Client: A tyrosine sits midway along a helical face of my target, a DUF3102 domain-containing protein from Eubacteriales. I have a 68-residue minibinder whose two helices lie along that face.

Target: MANVIAERTLQIIAAEINSIKDQAGRMLLYRSVEIGRRLTEAKSMVKHGEWGKWLENSVSYSQSTANKLMRLYEEYGAKLTAARDGSNSDSYPNLSYTQAIILLGVPEEERESFMAENDVAGMSTRELKQAVRERDEALNEKTELQNALTANQGAVTEITSERDELRKQASGLQAAIQTKELTIKTLQEKLAAAKEDEASAGKIAALEKDIKAAQVKLSANKVSFLYNNIANEFEELLKELTKLAPADPEAHEKYKGEVSGLIGKIGERL

Starting binder: MKERERERKERERERLRKEFRKAHRDFQKAIEEFDNSDDDGDDDALEAFIKAAVKLFVLLFALMKALL

Predicted starting complex, target first:
């Protein structure tokens, strides 16, 4: 005599238990959303500063629990109604309370995309928490990289602006150098003329003094010009080294070391 | 550990930038005063220029090393 109606295997019992758990989880979620709606209404009626007392005395909730329930209503209420009516059944009808709470860590506008990219219905609570944590970590890393990129771009812009200002100053110094070169040329012509005219011999010493003084001023202006050139070329070098770092880290370290060594050697000679 | 060292290096860079900016202004003033000096003030203005130039170049090289 075959007993065909109900063979009680461990697989059948496990399926029954899991079905009961799933139903309870969905029911808990629907009820929690209803509680959240009522908590939201009550909060509008309770005096500011007395909310925590009302929660503890009237409904025995912590503020943390009440906030979660109100968020569930705010973020899931309309969508659970739509899933219940069949308008968008793929996204929400299979969520448990625990899964819905965990998914609050994902912004509402990104939640459907997250659920589509991950098989949330097939995940344990532990797996879902880890997936949300990994998303958060990736977003934080992305934000940190974006901030670092922005800071690097800002540094390049600042170096470029400083270089351009130094080049402008160098042009002004070049013009001043040319003016002083003309002055020296004029004085040298006067000296040559005074050497050919014996009546002008008393002017030779004064002209030679004036030429020497003008040459020292020319040299001082050339030092300023060379300073601007060194500063400008170093800022250009920094810009190229900054670009090189992500492109070829080994070359970057090599050239950085060589430049630092050169700076040290030149500095010792001052 | 890395963040603390990064903050220390950035504070030193900012200190050097401030000193460098002052030295650069002093240098620009010194060269202008030397350019405009007459015979009465030439030696004093030249000495001031040389001192300002040396200070500026020392600070330039210190800043260059700190920026690497």
């Amino acid at each position: 005599m075959a007993n065909v109606i109900a063979e009680r295997t461990l697989q059948i019992i496990a399926a029954e238990i899991n079905s009961i758990k799933d139903q309870a989880g969905r029911m808990l979620l629907y009820r929690s959303v209803e509680i959240g709606r009522r908590l939201t209404e009550a909060k509008s009626m309770v005096k500011h500063g007395e909310w925590g007392k009302w929660l503890e005395n009237s409904v025995s909730y912590s503020q943390s629990t009440a906030n979660k329930l109100m968020r569930l209503y705010e973020e899931y209420g309309a969508k659970l109604t739509a899933a219940r009516d069949g308008s968008n059944s793929d996204s929400y009808p299979n969520l448990s309370y625990t899964q819905a709470i965990i998914l609050l860590g994902v912004p509402e506008e990104e939640r459907e995309s997250f659920m589509a990219e991950n098989d949330v219905a097939g995940m344990s609570t532990r797996e879902l928490k880890q997936a949300v944590r990994e998303r958060d970590e990736a977003l934080n890393e992305k934000t940190e990289l974006q901030n670092a990129l922005t800071a690097n771009q800002g540094a390049v812009t600042e170096i470029t602006s400083e270089r351009d200002e130094l080049r402008k100053q160098a042009s002004g110094l070049q013009a001043a150098i040319q003016t002083k070169e003309l002055t020296i040329k004029t004085l040298q012509e006067k000296l040559a003329a005074a050497k050919e005219d014996e009546a002008s011999a008393g002017k030779i010493a004064a002209l030679e003094k004036d030429i020497k003084a003008a040459q020292v001023k020319l040299s001082a202006n050339k030092v300023s010009f060379l300073y601007n050139n060194i500063a400008n070329e170093f800022e250009e070098l920094l810009k190229e080294l900054t670009k090189l770092a992500p492109a070829d880290p080994e070359a970057h370290e090599k050239y950085k070391g060589e430049v630092s060594g050169l700076i040290g050697k030149i500095g010792e000679r001052l | 550990m890395k963040e603390r060292e990064r903050e220390r290096k950035e504070r030193e860079r900012e200190r050097l930038r401030k000193e460098f900016r002052k030295a650069h202004r002093d240098f620009q003033k010194a060269i202008e005063e030397f350019d405009n000096s007459d015979d009465d003030g030439d030696d004093d203005a030249l000495e001031a220029f040389i001192k300002a130039a040396v200070k500026l170049f020392v600070l330039l090289f210190a800043l260059m090393k700190a920026l690497l």

Consultant: That tyrosine is Y227. Residues we number up to 68 are the binder's, and all higher numbers are the target's. Every structure and binding outcome here is predicted, not measured.

Client: F27 rests against S224, and loop residue S37 makes a backbone hydrogen bond to K217. Suppose someone swaps in F27L+S37Y. Is that an upgrade?

Consultant: No, a large predicted downgrade, with no reliable bound pose. Leucine may cover less surface, or tyrosine may crowd the loop, but the two effects can't be separated.

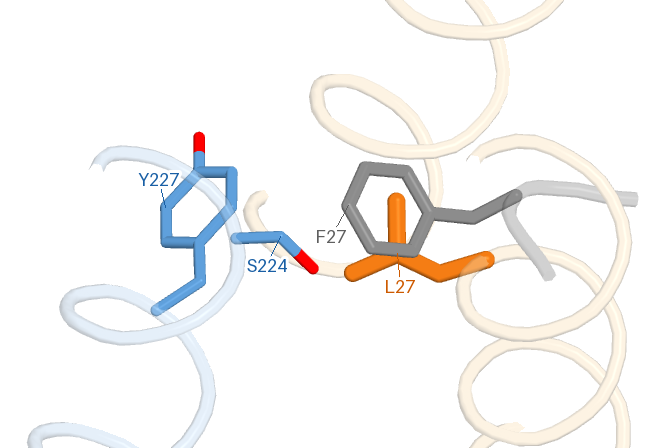
F27L near target S224 and Y227, with the old side chain gray, the new one orange and target residues blue. Throughout, dashed lines are the polar contacts of just the one model drawn; the discussion ignores those that don't recur across predictions.

Client: D42, on the second helix, only grazes A213 and K217. Evaluate D42I against the parent sequence.

Consultant: It probably underperforms, and the variant finds no convincing placement. Aspartate contributes little contact to lose, so the contacts don't explain the drop.

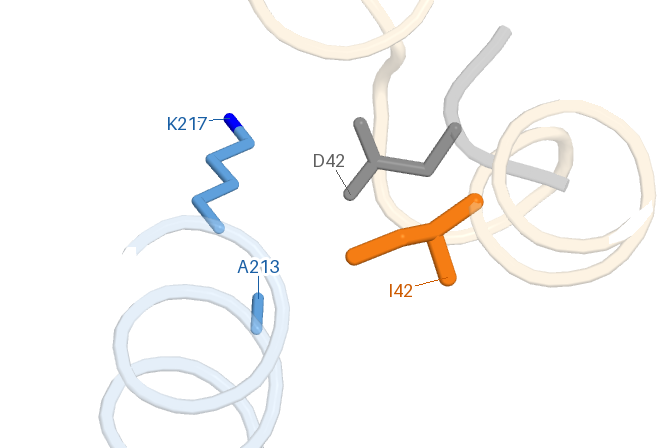
D42I beside target A213 and K217.

Client: On that same helix, F49 meets A220 and V223, L56 meets Y227, and F57 meets V223 and Y227. Does F49I+L56Y+F57M weaken the hold?

Consultant: Yes, the predicted hold is greatly reduced, and the pose becomes uncertain. Removing two aromatic rings while adding bulk beside Y227 may spoil the central fit.

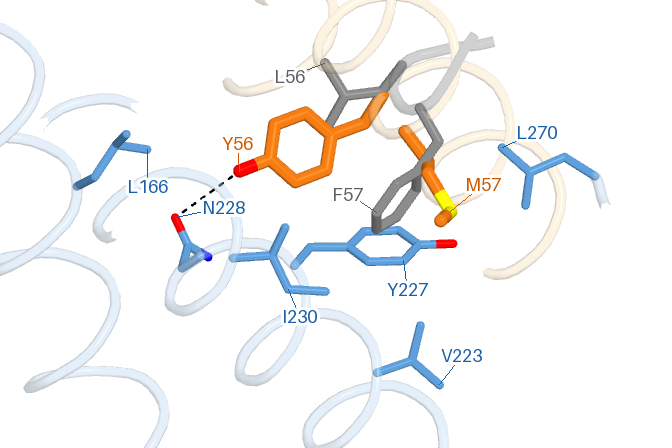
F57M and L56Y with target V223, Y227, I230 and L270.

Client: Hypothetically, does D42L+F49E make binding worse or better? It alters the light touch on A213 and K217 and the packing on A220 and V223.

Consultant: Worse, by prediction, with no dependable pose. A charged glutamate against nonpolar residues is a plausible cause, though L42 may share the blame.

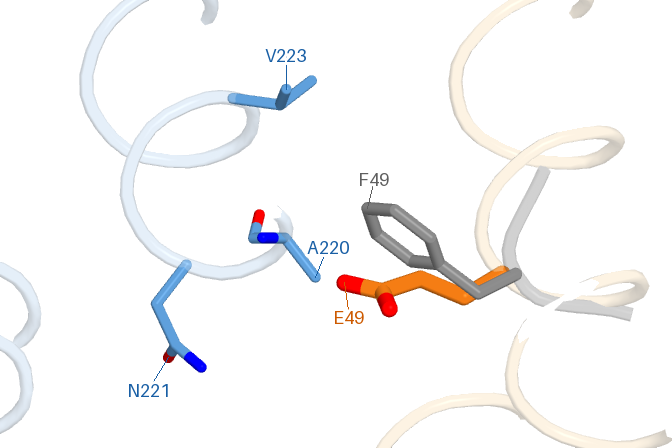
F49E laid onto the parent's pose, near target A220, N221 and V223.

Client: S37 bonds to K217 through the backbone, L60 leans on Y227, and L67 touches L238. Suppose we take S37K+L60I+L67W. Is it an upgrade?

Consultant: No, a steep predicted downgrade, without a settled pose. Lysine may repel K217, isoleucine branches close to the backbone, and tryptophan needs more room. Any of these could be responsible.

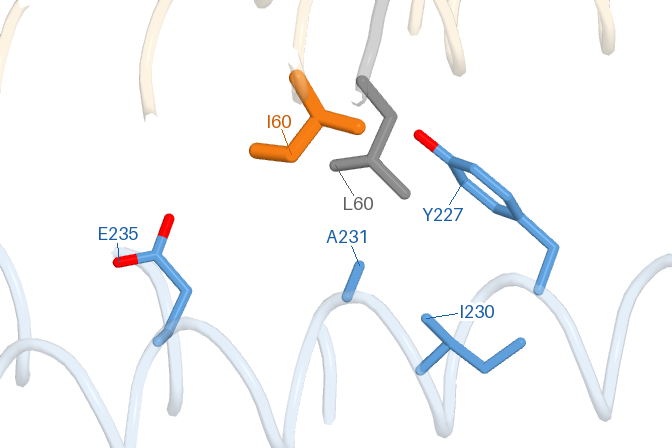
L60I among target Y227, I230, A231 and E235.

Client: L56 and F57 both press on Y227, and F57 also on V223. How does L56Q+F57V compare with the parent sequence?

Consultant: It probably falls far short, and no trustworthy complex emerges. A polar residue paired with a much smaller one likely leaves this hydrophobic patch poorly covered.

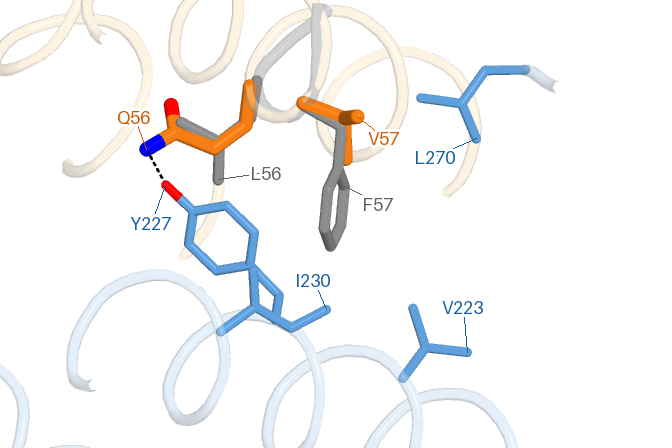
F57V and L56Q near target V223, Y227 and I230.

Client: Back to D42 and its glancing contact with A213 and K217. Does D42F reduce the hold?

Consultant: No, the predicted hold becomes much firmer. F42 packs against A213, V216 and K217. Since isoleucine fares badly here, trading charge for a hydrophobic group isn't enough, and the ring's reach and flat face probably matter. This variant becomes the parent sequence.

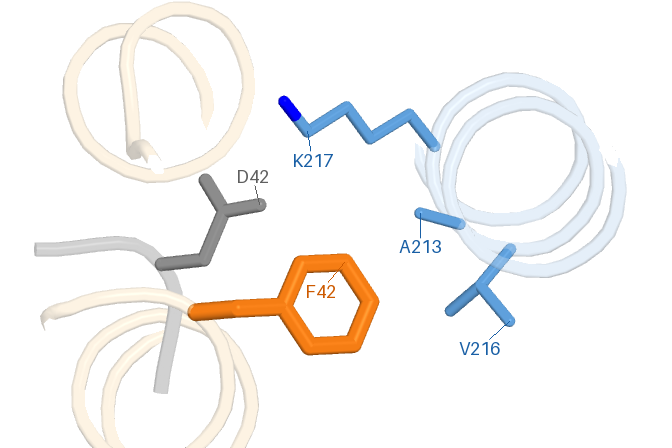
D42F against target A213, V216 and K217.

Client: L56 contacts Y227, while F57 contacts V223, Y227 and L270. Hypothetically, is L56A+F57W worse or better?

Consultant: Better, in the prediction. A56 keeps touching Y227 and adds a backbone hydrogen bond to it, while W57 lies against L226, Y227 and I230. Elsewhere, R17 forms a salt bridge with E235, R21 forms one with E162, and H24 meets L166. F20 eases off Y227, F49 leaves V223, and V58 leaves L270. The small and large pairing may let the helices reseat, but neither mutation earns the credit alone. Both join the parent sequence.

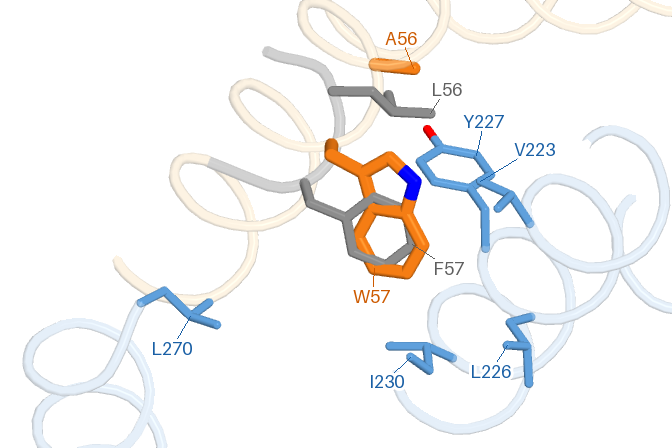
F57W and L56A with target V223, L226, Y227 and I230.

Client: Now F49 sits on A220, L60 on Y227 and A231, and L67 on F234. Suppose someone introduces F49A+L60K+L67M. An upgrade?

Consultant: No, a major predicted downgrade, and the binder's placement is unresolved. Alanine strips away a ring and lysine puts charge into nonpolar packing, either of which could be costly.

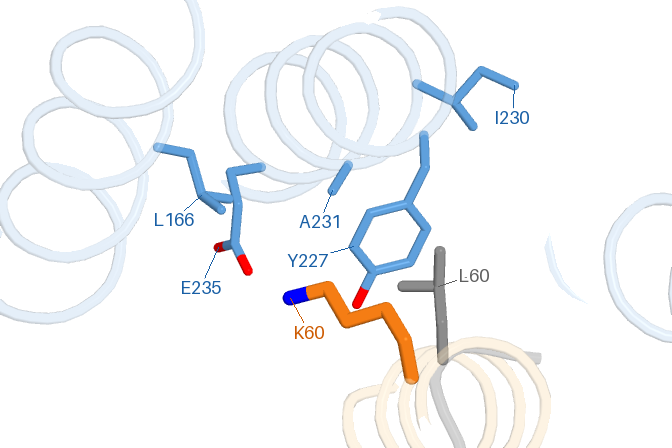
L60K near target Y227, I230, A231 and E235.

Client: H24, on the first helix, touches L166 and Y227 and hydrogen bonds to Q169 and N228. Evaluate H24Y.

Consultant: It probably matches the parent sequence. Y24 keeps the packing and the bond to N228, and it leans on N228 too, but the Q169 bond goes. Either polar ring seems to serve, and H24 stays.

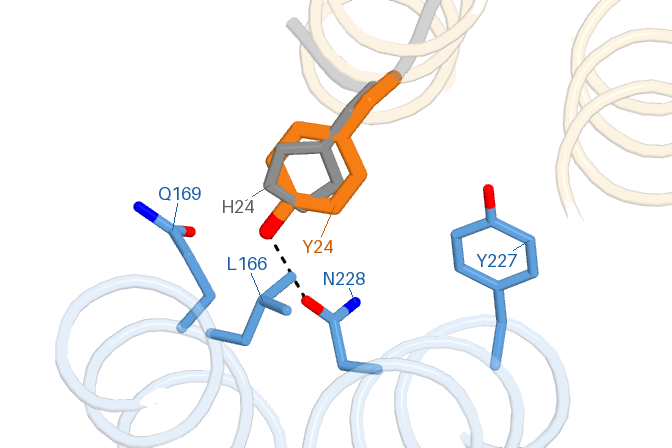
H24Y among target L166, Q169, Y227 and N228.

Client: L68, at the binder's tip, rests on F234, V259 and S260. Does L68F loosen the hold?

Consultant: No, the predicted hold is essentially unaffected. F68 additionally reaches L238, L241, K256 and I263 and makes a backbone hydrogen bond to S260, while K65 meets I263. The contacts don't explain why that brings no gain. L68 stays.

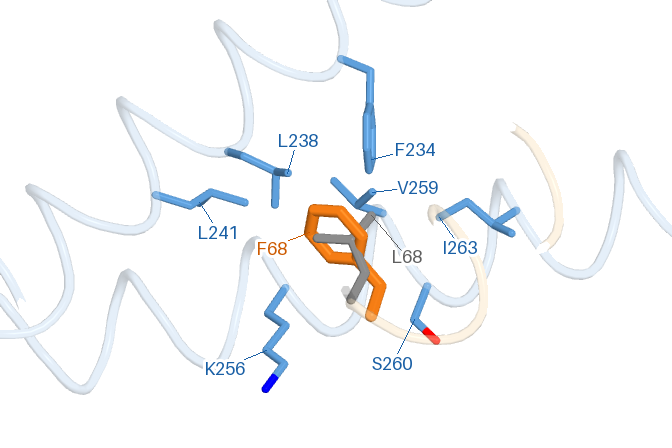
L68F with target F234, L238, L241, V259 and I263.

Client: On the first helix, F20 brushes Y227 and A231, Q28 hydrogen bonds to S224, and F34 covers V216, K217 and A220. Hypothetically, is F20S+Q28M+F34L worse or better?

Consultant: Better, as modelled. M28 packs along Q169 and N228, whereas S20 just skims Y227, and L34 skims K217 and A220. W57 picks up V223, and A56 loses its hydrogen bond. Flexible methionine may bridge the two target helices well, or shedding bulky rings may ease the fit. All three mutations enter the parent sequence, with no single one credited.

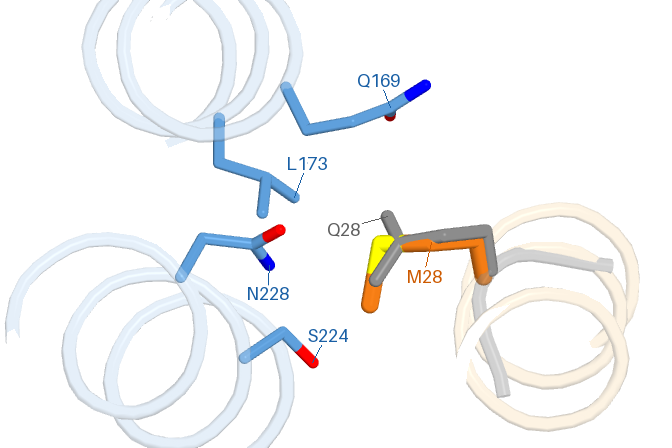
Q28M near target Q169, L173, S224 and N228.

Client: H24 touches L166 and Y227 and bonds to N228. W57 spans V223, L226, Y227 and I230, while V58 has no lasting contact. Suppose we choose H24Y+W57F+V58K. Is that an upgrade?

Consultant: No, more of a wash in predicted binding. Y24 packs on Y227 and N228 and retains the bond, F57 keeps only V223 and Y227, and K58 reaches L270. F61 gains I263 and G267, and K65 gains I263, but R17 loses E235 and M28 loses N228. The changes may offset each other, so the parent sequence stands.

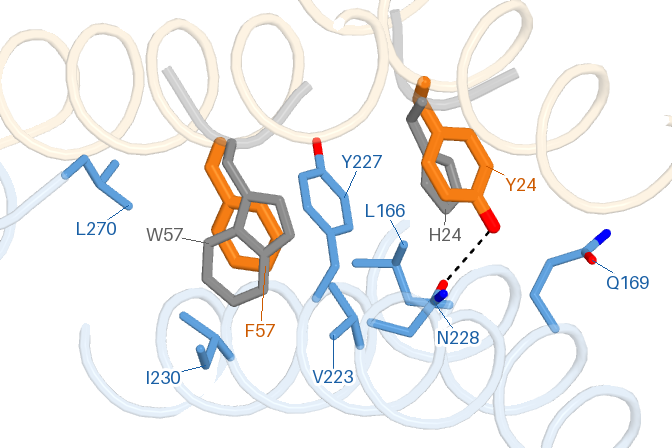
H24Y and W57F with target L166, V223, Y227, N228 and I230.

Client: Evaluate H24Y+V58K, which changes the same ring beside L166, Y227 and N228, and the same uninvolved valine, but leaves W57.

Consultant: It probably matches the parent sequence, which stays. Y24 preserves histidine's contacts and adds packing on N228, K58 barely reaches L270, and F61 gains I263. Again R17 loses E235 and M28 loses N228. Comparing these two variants suggests that either phenylalanine or tryptophan works at 57 in this setting.

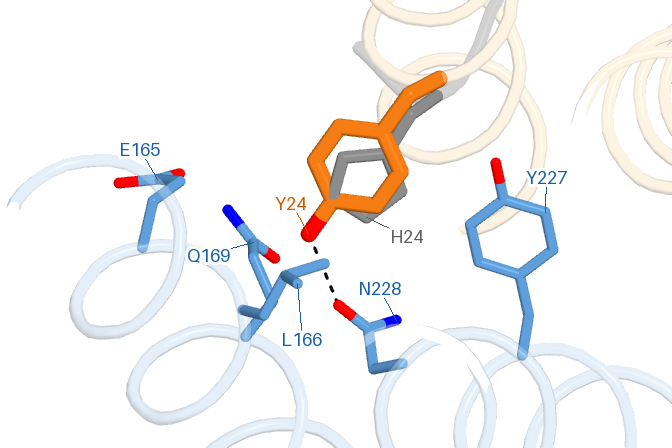
H24Y beside target L166, Q169, Y227 and N228.

Client: M28 lies on Q169 and N228, F49 on A220, and F61 on I266 and L270. Does M28L+F49Q+F61I reduce the hold?

Consultant: Yes, the predicted hold is reduced. L28 keeps only Q169 and I61 only L270, though Q49 still meets A220. F27 gains V223, I31 trades N221 for S224, and L34 settles on K217, while H24 leaves L166 and L68 leaves K256. Shorter reach at 28 and 61, or polarity at 49, could account for the decline.

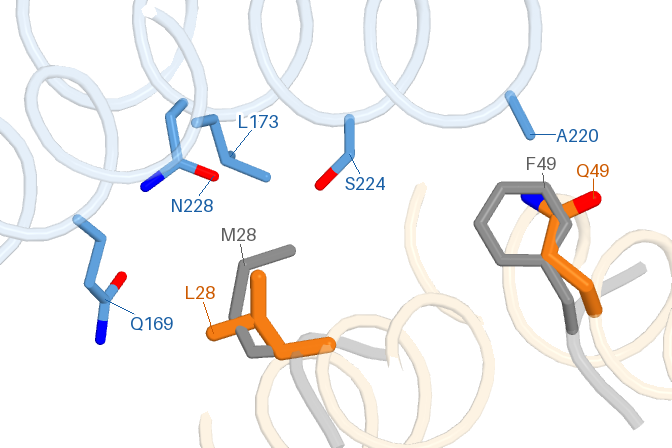
M28L and F49Q with target Q169, A220, S224 and N228.

Client: R21 forms a salt bridge with E162, F49 rests on A220, and L60 touches Y227 and A231. Hypothetically, is R21A+F49H+L60A worse or better?

Consultant: Far worse, by prediction. A21 makes no stable contact, H49 stays on A220, and A60 keeps only Y227. R17 loses E235, H24 loses L166, and M28 shifts from Q169 to L173. New contacts from H24 to Q169 and L34 to K217 apparently don't compensate. Lost charge pairing and thinner central packing are plausible causes.

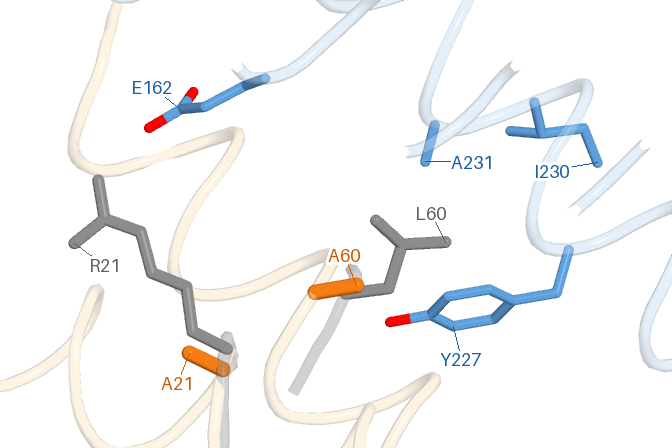
L60A and R21A near target E162, Y227, I230 and A231.

Client: Which design comes out best overall?

Consultant: The one carrying F20S+Q28M+F34L+D42F+L56A+F57W. Its predicted binding is far better than the starting binder's, and its interface is modelled with confidence.

Final binder: MKERERERKERERERLRKESRKAHRDFMKAIEELDNSDDDGFDDALEAFIKAAVKAWVLLFALMKALL

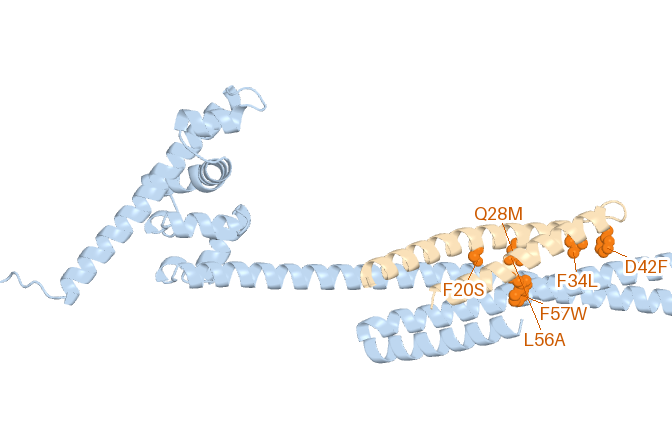
The final complex, with the target pale blue, the binder pale orange and side chains that differ from the start as orange spheres.

Client: So what does this target want from a binder?

Consultant: The predictions favor close, largely nonpolar packing around Y227: a small residue at 56 paired with an aromatic at 57, leucine at 60, phenylalanine at 27, and histidine or tyrosine at 24 bonding to N228. The clearest single gain is phenylalanine at 42, over A213, V216 and K217. Toward the other end, F61, M64, L67 and L68 cover the hydrophobic stretch that includes F234, L238, I263 and I266.

Around that core, the favored design has methionine at 28 reaching Q169 and N228, arginines at 17 and 21 facing E235 and E162, and aspartate at 35 facing K180.

The predictions argue against isoleucine at 42 and against replacing F49 or L60. Every variant changing either of those two fares worse, though always alongside other mutations. Extra contact alone is no guide, since a larger residue at 68 touches more of the target with no predicted benefit.